# Ferredoxin Soy and a Helical Minibinder: A Study in Contacts

The target is ferredoxin Soy, and the binder is a minibinder of 85 residues.

Target sequence: MGVQVDKERCVGAGMCALTAPDVFTQDDDGLSEVLPGREATSGTHPLVGEAVRACPVGAVVLSSD

Starting binder: SRRERRELERAFREFRRVGRENLALASPEDQRYIRLYFRRPERRFRRLARRVSIREVVRGVRKLTRQLQRESGTMMRLVERMKRQ

Computed backbone of the complex, before any changes:
Amino acid sequence: MGVQVDKERCVGAGMCALTAPDVFTQDDDGLSEVLPGREATSGTHPLVGEAVRACPVGAVVLSSD
Amino acid sequence: SRRERRELERAFREFRRVGRENLALASPEDQRYIRLYFRRPERRFRRLARRVSIREVVRGVRKLTRQLQRESGTMMRLVERMKRQ
């Protein structure tokens, strides 16, 4: 199960990087992104579900294999 | 609609008010980061409102506003992350 960030929806609020810093960071423009190498495997991380809920615009998307 | 646009502008006024409240409580160093934090989301919410419903964006703005109000220390944790970047 993977995770990705829809940067076109992201407003740069920082809530997912605050909630799950092992999975998310913010780029130079403040937009959330998944840390390199974490895209395919991080959907089961215990805090990713919290990060999905914390995003004010629903930019964090879980995908299944 | 004009009513939805007015509601969006009211939501942004509430968001900016929370920013002013946090600035009033912050050290001069932290104020710089708080100002940087608040510059980008409002512009991006407005851009998003051109692609999704205005009502959805209003909900997002108000959700973020409440997140910053409800949890003591949330703004400070965001500032600390900005400092480390």
């Amino acid at each position: 199960m993977g995770v990705q960030v829809d940067k076109e929806r992201c407003v740069g609020a920082g809530m997912c990087a605050l909630t799950a810093p092992d999975v998310f960071t913010q780029d130079d423009d403040g937009l959330s992104e998944v840390l390199p190498g974490r895209e395919a495997t991080s959907g089961t991380h215990p805090l990713v579900g919290e990060a999905v809920r914390a995003c004010p615009v629903g930019a964090v998307v879980l995908s299944s294999d | 609609s004009r009513r939805e646009r007015r509601e969006l502008e009211r939501a942004f006024r509430e968001f900016r008010r929370v920013g002013r409240e946090n600035l009033a409580l912050a050290s001069p160093e932290d104020q710089r980061y708080i100002r940087l934090y608040f510059r980008r989301p409002e512009r991006r919410f407005r851009r998003l409102a051109r692609r999704v419903s205005i009502r959805e964006v209003v909900r997002g703005v108000r959700k973020l506003t409440r997140q910053l109000q409800r949890e003591s220390g949330t703004m400070m944790r965001l500032v600390e992350r900005m400092k480390r970047q």

Structures and outcomes alike are computed here, and no experiment stands behind them.

## Around Ala13, Met15 and Pro56

The first round combined L64F, R77N and Q85H, and it was predicted to impair binding relative to the reference, the starting design. On binder helix 3, Phe64 kept Leu64's contacts with target Ala13, Met15 and Pro56, and Asn77 on helix 4 still met target Leu18. Elsewhere, binder Arg40 lost its contact with target Asp29, and Arg81 lost Leu18. The larger ring at 64 may have fitted less easily, but the three swaps cannot be separated. The reference stayed as it was.

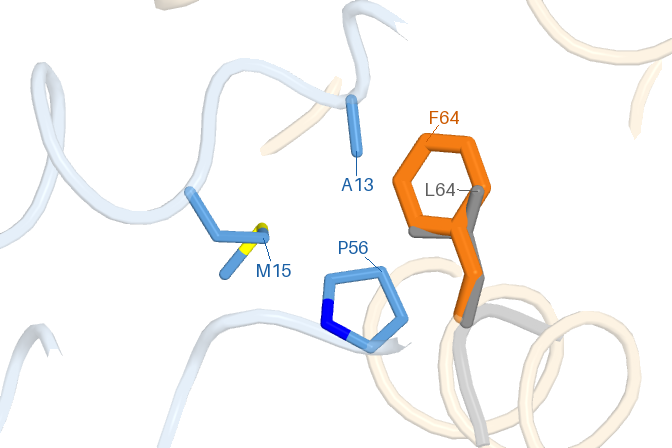
Close-up of L64F, with the old side chain in gray, the new one in orange and target residues Ala13, Met15 and Pro56 in blue. Here and below, any dashes link polar atoms that lie close in one sampled model; the text counts only contacts that most of the models share.

The next round brought Y37R, R44I and T74V together, and the modelled interaction became far weaker. In the reference, the side chain of Tyr37 on helix 2 touched target Ala13 and hydrogen-bonded to its backbone. Arg44 lay against target Val11 and Leu31 and hydrogen-bonded to the backbone of Asp29, while Thr74 had only slight contact with Met15 and Leu18. The variant gave no dependable placement, so its new contacts cannot be read. One plausible factor is that isoleucine cannot make Arg44's polar contact. The reference was kept.

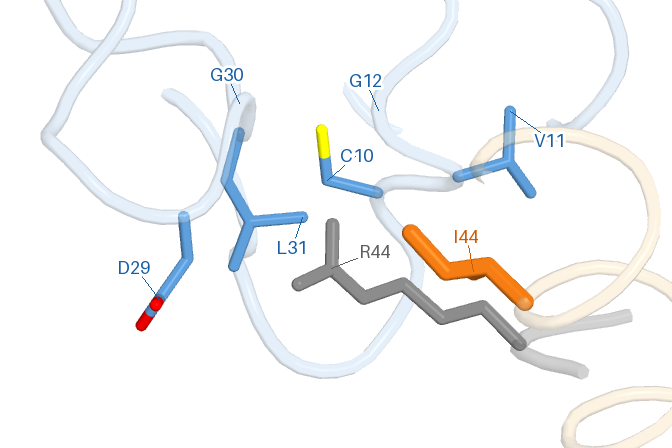
Close-up of R44I with target residues Cys10, Val11, Gly12, Asp29, Gly30 and Leu31.

E56K, K63M and R81A followed as a set, with a large predicted loss of binding. Glu56, on helix 3, had formed a salt bridge with target Arg9. Lys63 had hydrogen-bonded to the backbone of target Arg53 and Cys55 and rested on Pro56, and Arg81 had touched Ala17 and Leu18. Again the model offered no trustworthy pose. Lysine at 56 would set like charges against each other at Arg9, a likely contributor, though the round does not isolate it. The reference did not change.

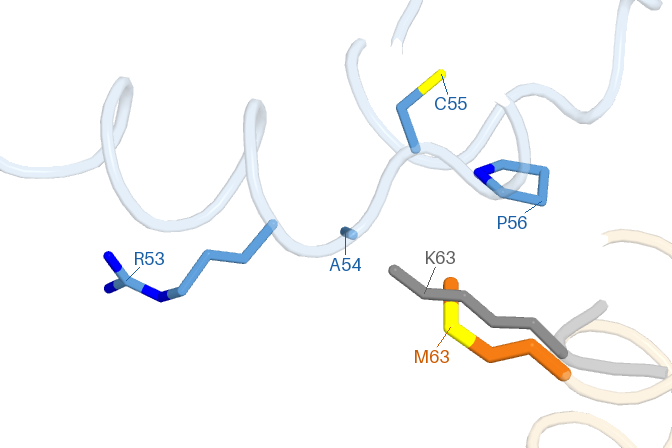
Close-up of K63M, the variant laid onto the earlier design's pose, with target residues Arg53, Ala54, Cys55 and Pro56.

## The Val11–Ala13 Loop and Its Neighbors

P41L was tried alone, and it was predicted to improve binding. Pro41, on helix 2, had made only marginal contact with target Val11 and Gly12. Leu41 settled against both and reached Ala13 as well. Arg44 gained a hydrogen bond to the backbone of Val11, while Arg40 lost its contact with Asp29. The likeliest reason is the added nonpolar contact along the loop. The variant became the new reference.

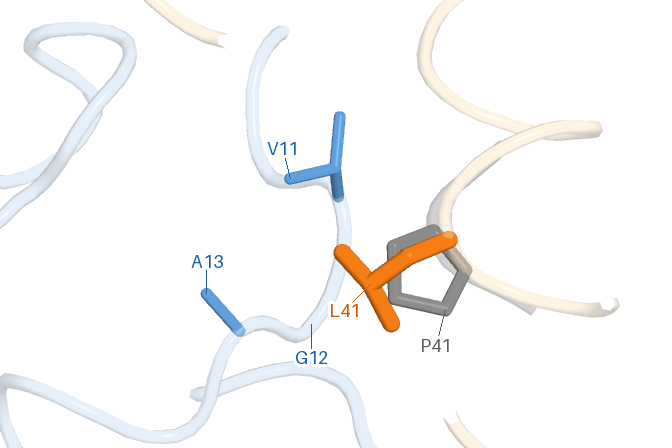
Close-up of P41L with target residues Val11, Gly12 and Ala13.

R51S and L64I were then paired, and the prediction was essentially level with the reference. Arg51, on helix 2, had touched target Glu8 and hydrogen-bonded to its backbone; Ser51 made no lasting contact. Ile64 retained Leu64's contacts with Ala13, Met15 and Pro56, perhaps because the two side chains are similar in size and equally nonpolar. The Glu8 contact seems dispensable, unless the two swaps offset each other. The reference was retained.

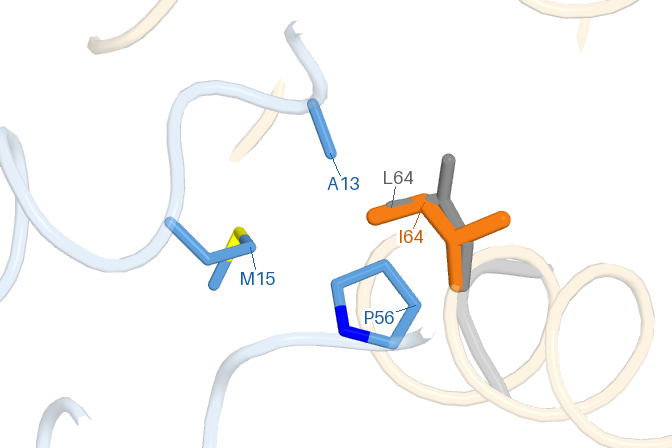
Close-up of L64I with target residues Ala13, Met15 and Pro56.

K63M, now on its own, left the predicted binding about unchanged. Lys63's hydrogen bonds to the backbone of target Arg53 and Cys55 disappeared, but Met63 kept the contact with Pro56 and added one with Ala54. Nonpolar contact may have made up for the lost polar one. The reference stood.

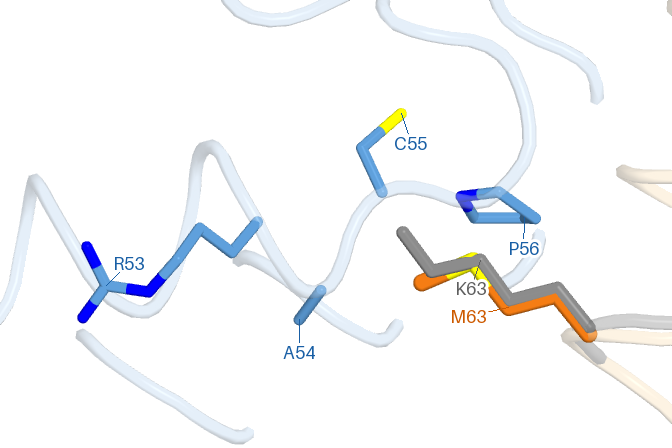
Close-up of K63M with target residues Arg53, Ala54, Cys55 and Pro56.

## The Arg9 and Val57 Corner

E56F was also made singly, and the modelled interaction became far weaker. Glu56's salt bridge with target Arg9 was gone. Phe56 still lay against Arg9 and also touched Val57, yet that did not compensate. A neutral ring cannot balance the arginine's charge, which is the probable reason. The reference remained in place.

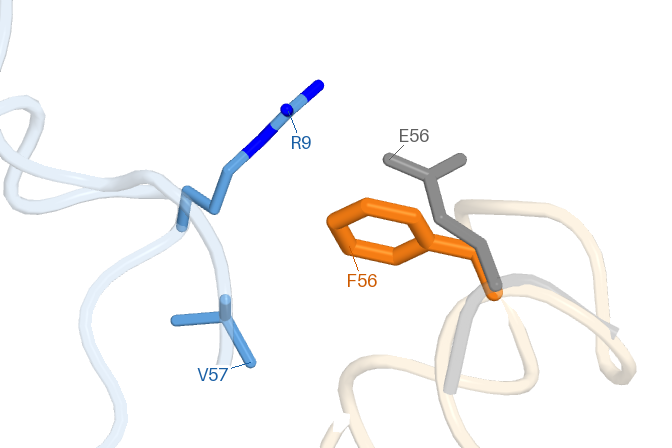
Close-up of E56F with target residues Arg9 and Val57.

E56F returned in the company of L64M and Q85E, and binding was again predicted to be far worse. Met64 held the same three contacts as Leu64. Glu85, in the binder's terminal loop, lost Gln85's hydrogen bond to the backbone of target Gln26. Arg81 gained a hydrogen bond to Gln26, and Phe45 a contact with Pro56, while Leu41 let go of Gly12. Losing the charge pair at Arg9 would suffice to explain the drop, since E56F alone had fallen as far. The reference was unchanged.

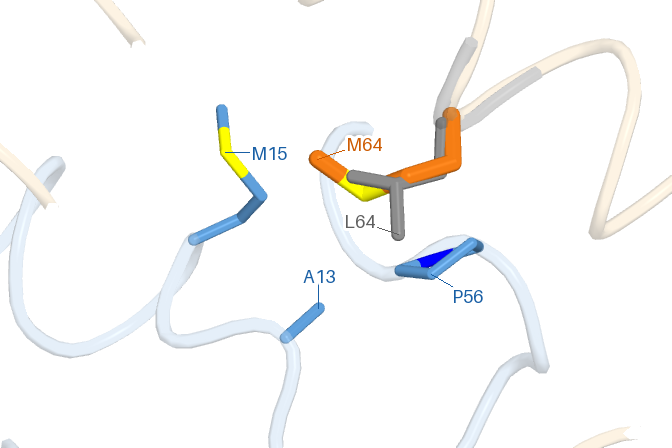
Close-up of L64M with target residues Ala13, Met15 and Pro56.

## The Gly14–Leu18 Face and Gln26

Y37I, L78D and Q85M made up the next round, which was predicted to impair binding severely. Ile37 lost Tyr37's contact with target Ala13 and the hydrogen bond to its backbone. On helix 4, Leu78 had rested on Gly14 and Leu18; Asp78 turned instead to Gln26, with a hydrogen bond. Met85 touched Asp28 rather than Gln26. A charged side chain suits the nonpolar surface at Leu18 poorly, which may be part of the cause, but the swaps were not tested apart. The reference held.

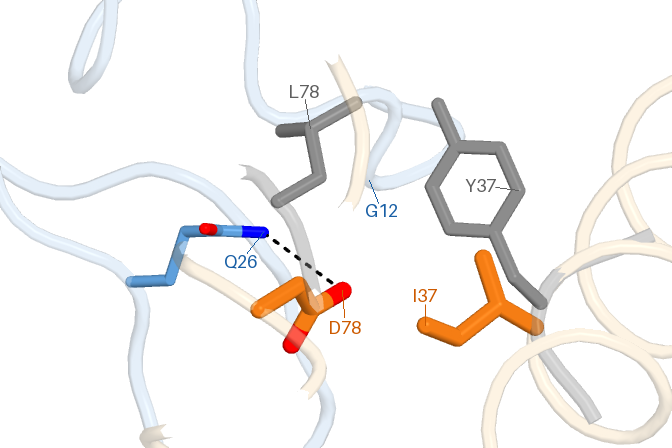
Close-up of L78D and Y37I, the old binder laid onto the new pose, with target residues Gly12 and Gln26.

L41T and R81M were joined next, and they were predicted to improve binding. Thr41 kept only Val11 of Leu41's three contacts, and the hydrogen bonds from Arg44 to the backbone of Val11 and from Gln85 to that of Gln26 were lost. Met81, on helix 4, kept Arg81's contacts with Ala17 and Leu18 and added Gly14 and Gln26. Methionine's nonpolar side chain probably suits this surface, though the gain belongs to the pair. This double variant became the reference.

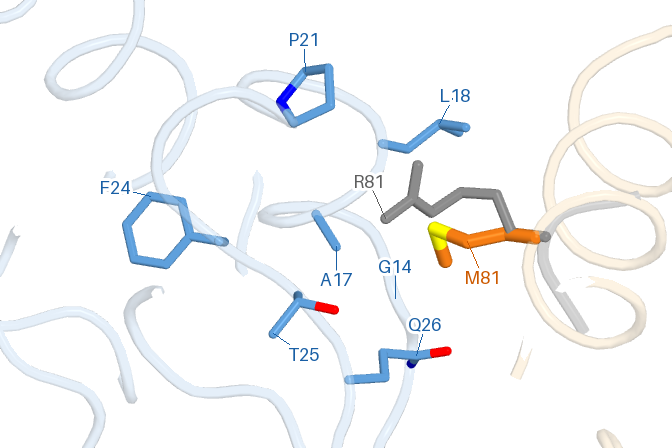
Close-up of R81M with target residues Gly14, Ala17, Leu18, Pro21, Phe24, Thr25 and Gln26.

## The Asp29 Edge

A26G and R44H were tested together, and the modelled interaction became far weaker. Residue 26 lies in a binder loop and touched nothing on the target before or after. His44 reproduced Arg44's contacts with Val11 and Leu31 and its hydrogen bond to the backbone of Asp29. Arg40 even regained Asp29, and Arg47 gained a hydrogen bond to the backbone of Cys10. The contacts do not account for the fall. The reference was left alone.

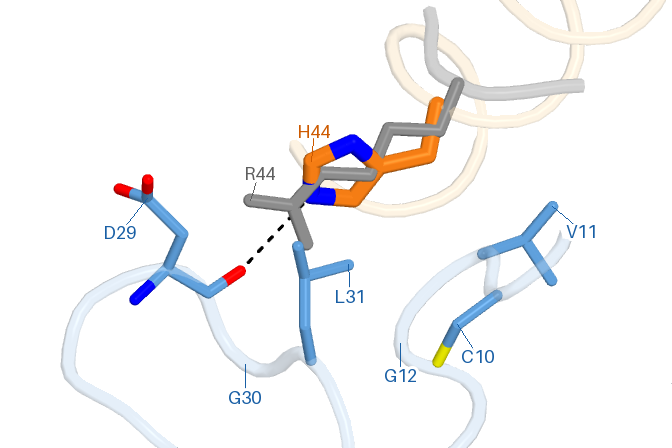
Close-up of R44H with target residues Cys10, Val11, Gly12, Asp29, Gly30 and Leu31.

Y37L, L48I and L64V came next, with a large predicted loss. Tyr37 and Leu64 had held their earlier contacts, and Leu48, on helix 2, had touched target Val57. No reliable pose emerged. Leucine at 37 cannot form the tyrosine's hydrogen bond, a possible factor among three untested singly. The reference was not replaced.

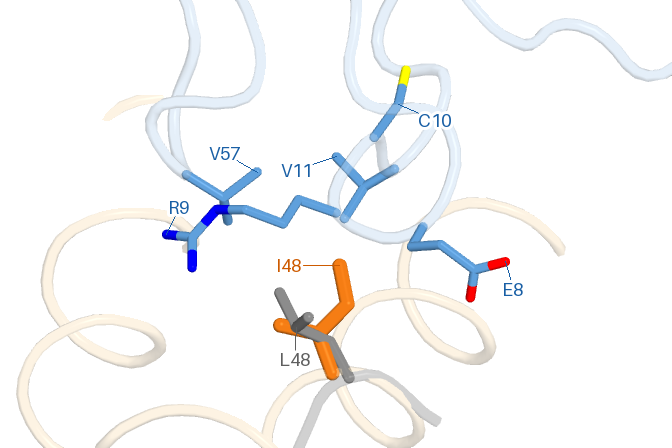
Close-up of L48I with target residues Glu8, Arg9, Cys10, Val11 and Val57.

R2P was coupled with R44H, and binding was predicted to be far worse. Residue 2, on helix 1, was away from the target throughout. His44 once more matched Arg44's contacts, while Arg40 gained Asp29 and Gly30, and Leu48 gained Val11. Nothing at the interface explains the result. The reference carried over.

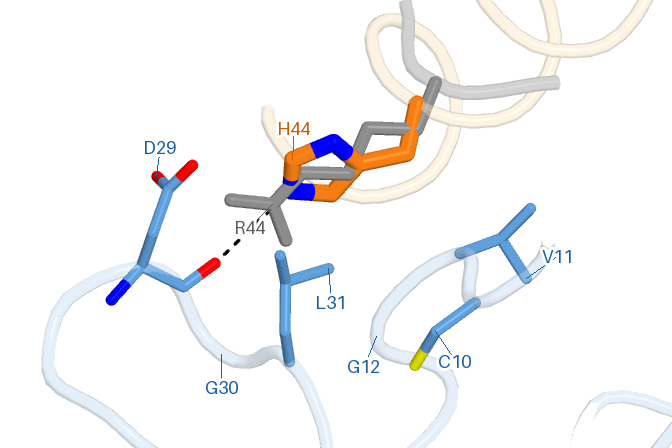
Close-up of R44H beside target residues Cys10, Val11, Gly12, Asp29, Gly30 and Leu31.

L48K, E56Q and R77V formed the following round, and the modelled interaction weakened greatly. Leu48 had met Val57, Glu56 had paired with Arg9, and Arg77 had lain on Leu18. The variant had no dependable pose. Glutamine is uncharged and cannot keep the salt bridge, a likely contribution, but the other two swaps may have added to it. The reference persisted.

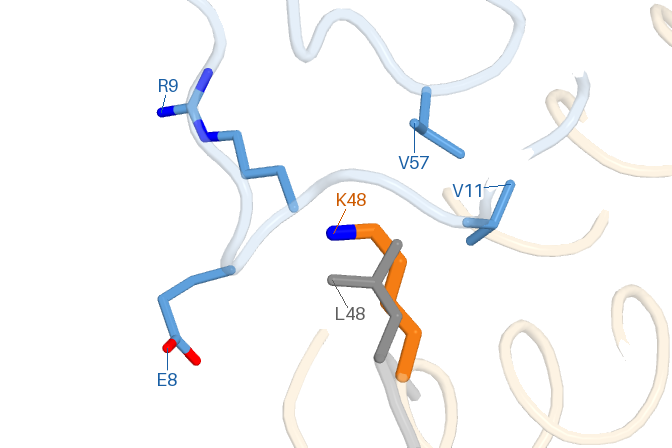
Close-up of L48K with target residues Glu8, Arg9, Val11 and Val57.

## From the Leu18 Face to the Periphery

F45L, Q67F and L78I were combined, and binding was predicted to suffer badly. Leu45 kept Val11 but lost Val57. Phe67 held Met15 and gained Leu18, but gave up Gln67's hydrogen bond to the backbone of Ala54. Ile78 kept Leu18 and lost Gly14. Smaller reach at 45 and lost polarity at 67 are both plausible causes, and the round cannot rank them. The reference was kept.

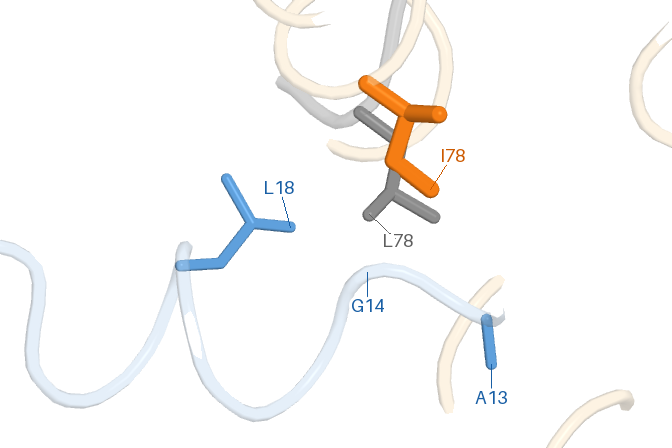
Close-up of L78I with target residues Ala13, Gly14 and Leu18.

K63M reappeared with Q85T, and the prediction scarcely moved. Met63 again exchanged the hydrogen bonds to Arg53 and Cys55 for contact with Ala54 and Pro56. Residue 85 had only a fleeting touch on Gln26 and Asp27, and Thr85 kept just the former, so little was at stake there. The reference stayed.

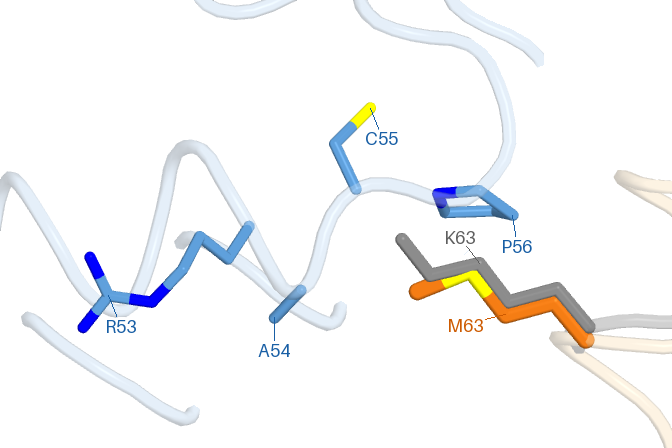
Close-up of K63M beside target residues Arg53, Ala54, Cys55 and Pro56.

N22L and R70P were paired, and predicted binding was about the same. Residue 22 on helix 1 and residue 70 on helix 3 had no contact with the target in either design, which fits the small effect. The reference was not altered.

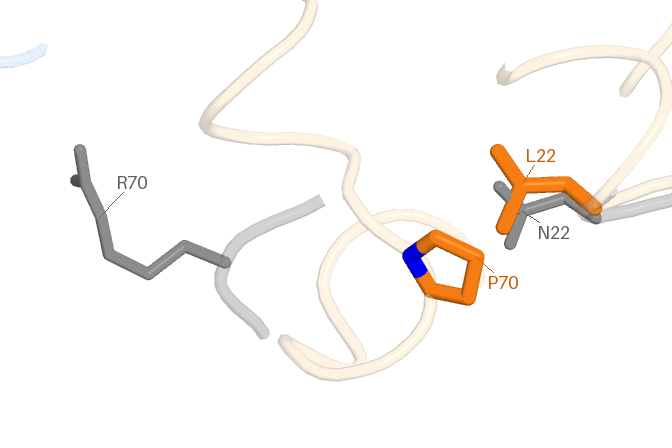
Close-up of N22L and R70P, where no target residue is near enough to be drawn.

R2P, R44H and R55E were introduced together, and they were predicted to improve binding. His44 preserved Arg44's contacts, and neither Pro2 nor Glu55 touched the target. Arg40 gained Asp29 and Gly30, and Arg43 formed a salt bridge with Asp29. R2P and R44H without R55E had fallen far behind the same reference, so R55E made the difference in that setting. How it did so from outside the interface is not clear from the contacts. This variant became the reference.

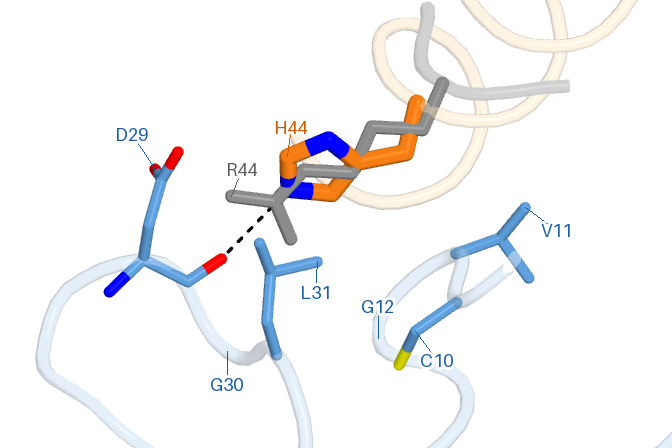
Close-up of R44H next to target residues Cys10, Val11, Gly12, Asp29, Gly30 and Leu31.

G60I and R77W were then tried, and the modelled interaction became far weaker. Gly60, on helix 3, had lightly met Pro56 and Val57, and Arg77 had rested on Leu18. No trustworthy pose resulted. Both replacements are bulky, so crowding is possible, but the swaps were not separated. The reference stood.

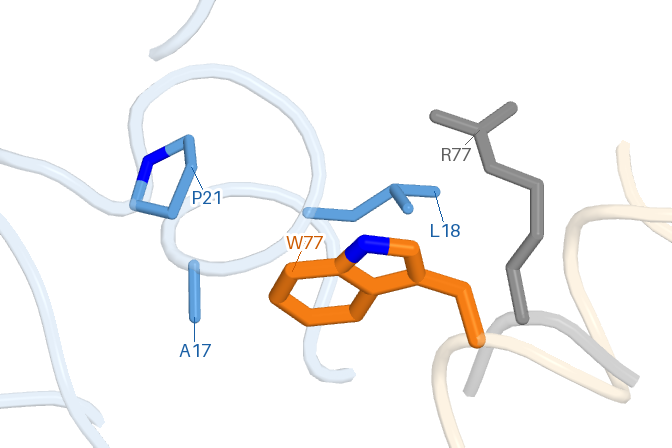
Close-up of R77W with target residues Ala17, Leu18 and Pro21.

The best design overall was therefore the one that introduced R2P, R44H and R55E. Against the start it carries those three swaps plus P41T and R81M, and it is predicted to bind far better.

Final binder: SPRERRELERAFREFRRVGRENLALASPEDQRYIRLYFRRTERHFRRLARRVSIEEVVRGVRKLTRQLQRESGTMMRLVEMMKRQ

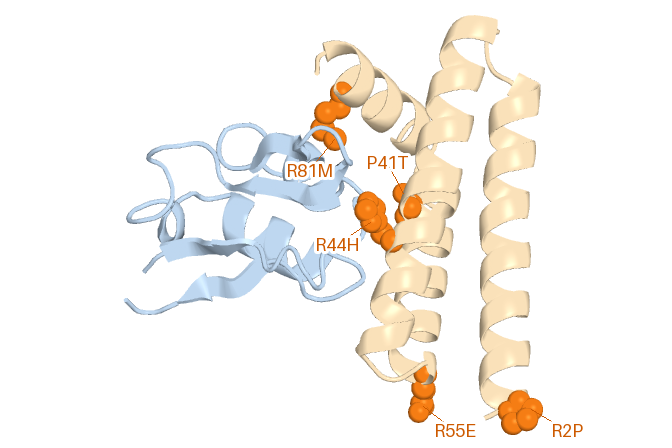
The whole final complex, target in pale blue and binder in pale orange, with the side chains that differ from the start shown as orange spheres.

## What This Target Wants from a Binder

The predictions most clearly favor a negative charge facing target Arg9. Glu56 supplies it, and Phe alone at that position was costly; Lys and Gln also fell, though in mixed rounds. Tyr37 appears valuable for combining an aromatic ring with a hydrogen bond to the backbone of Ala13. Arg, Ile and Leu there all accompanied large losses, never singly.

Along Met15, Leu18 and Pro56, nonpolar side chains are favored. Leu64 suits its place, and Ile was tolerated beside R51S. Leu78 is the safer choice over Asp or Ile, and Met81 is supported as part of a pair. Position 63 accepts Lys or Met. At 41, Leu improved on Pro by itself, and Thr then served alongside Met81.

Near Asp29, arginines at 40 and 43 are favored, and position 44 should keep a side chain able to hydrogen-bond to the backbone there. His44 did so, but its success depended on its partners: with R2P, it needed Glu55. Phe45, Leu48 and Gln67 are best left alone, since their replacements appeared only in losing combinations.

The predictions advise against removing the charge at 56, placing a charge at 78, or adding bulk at 60 and 77, with doubt wherever swaps were joined. They also caution that preserved contacts do not guarantee a good outcome, and that a residue far from the target can still matter.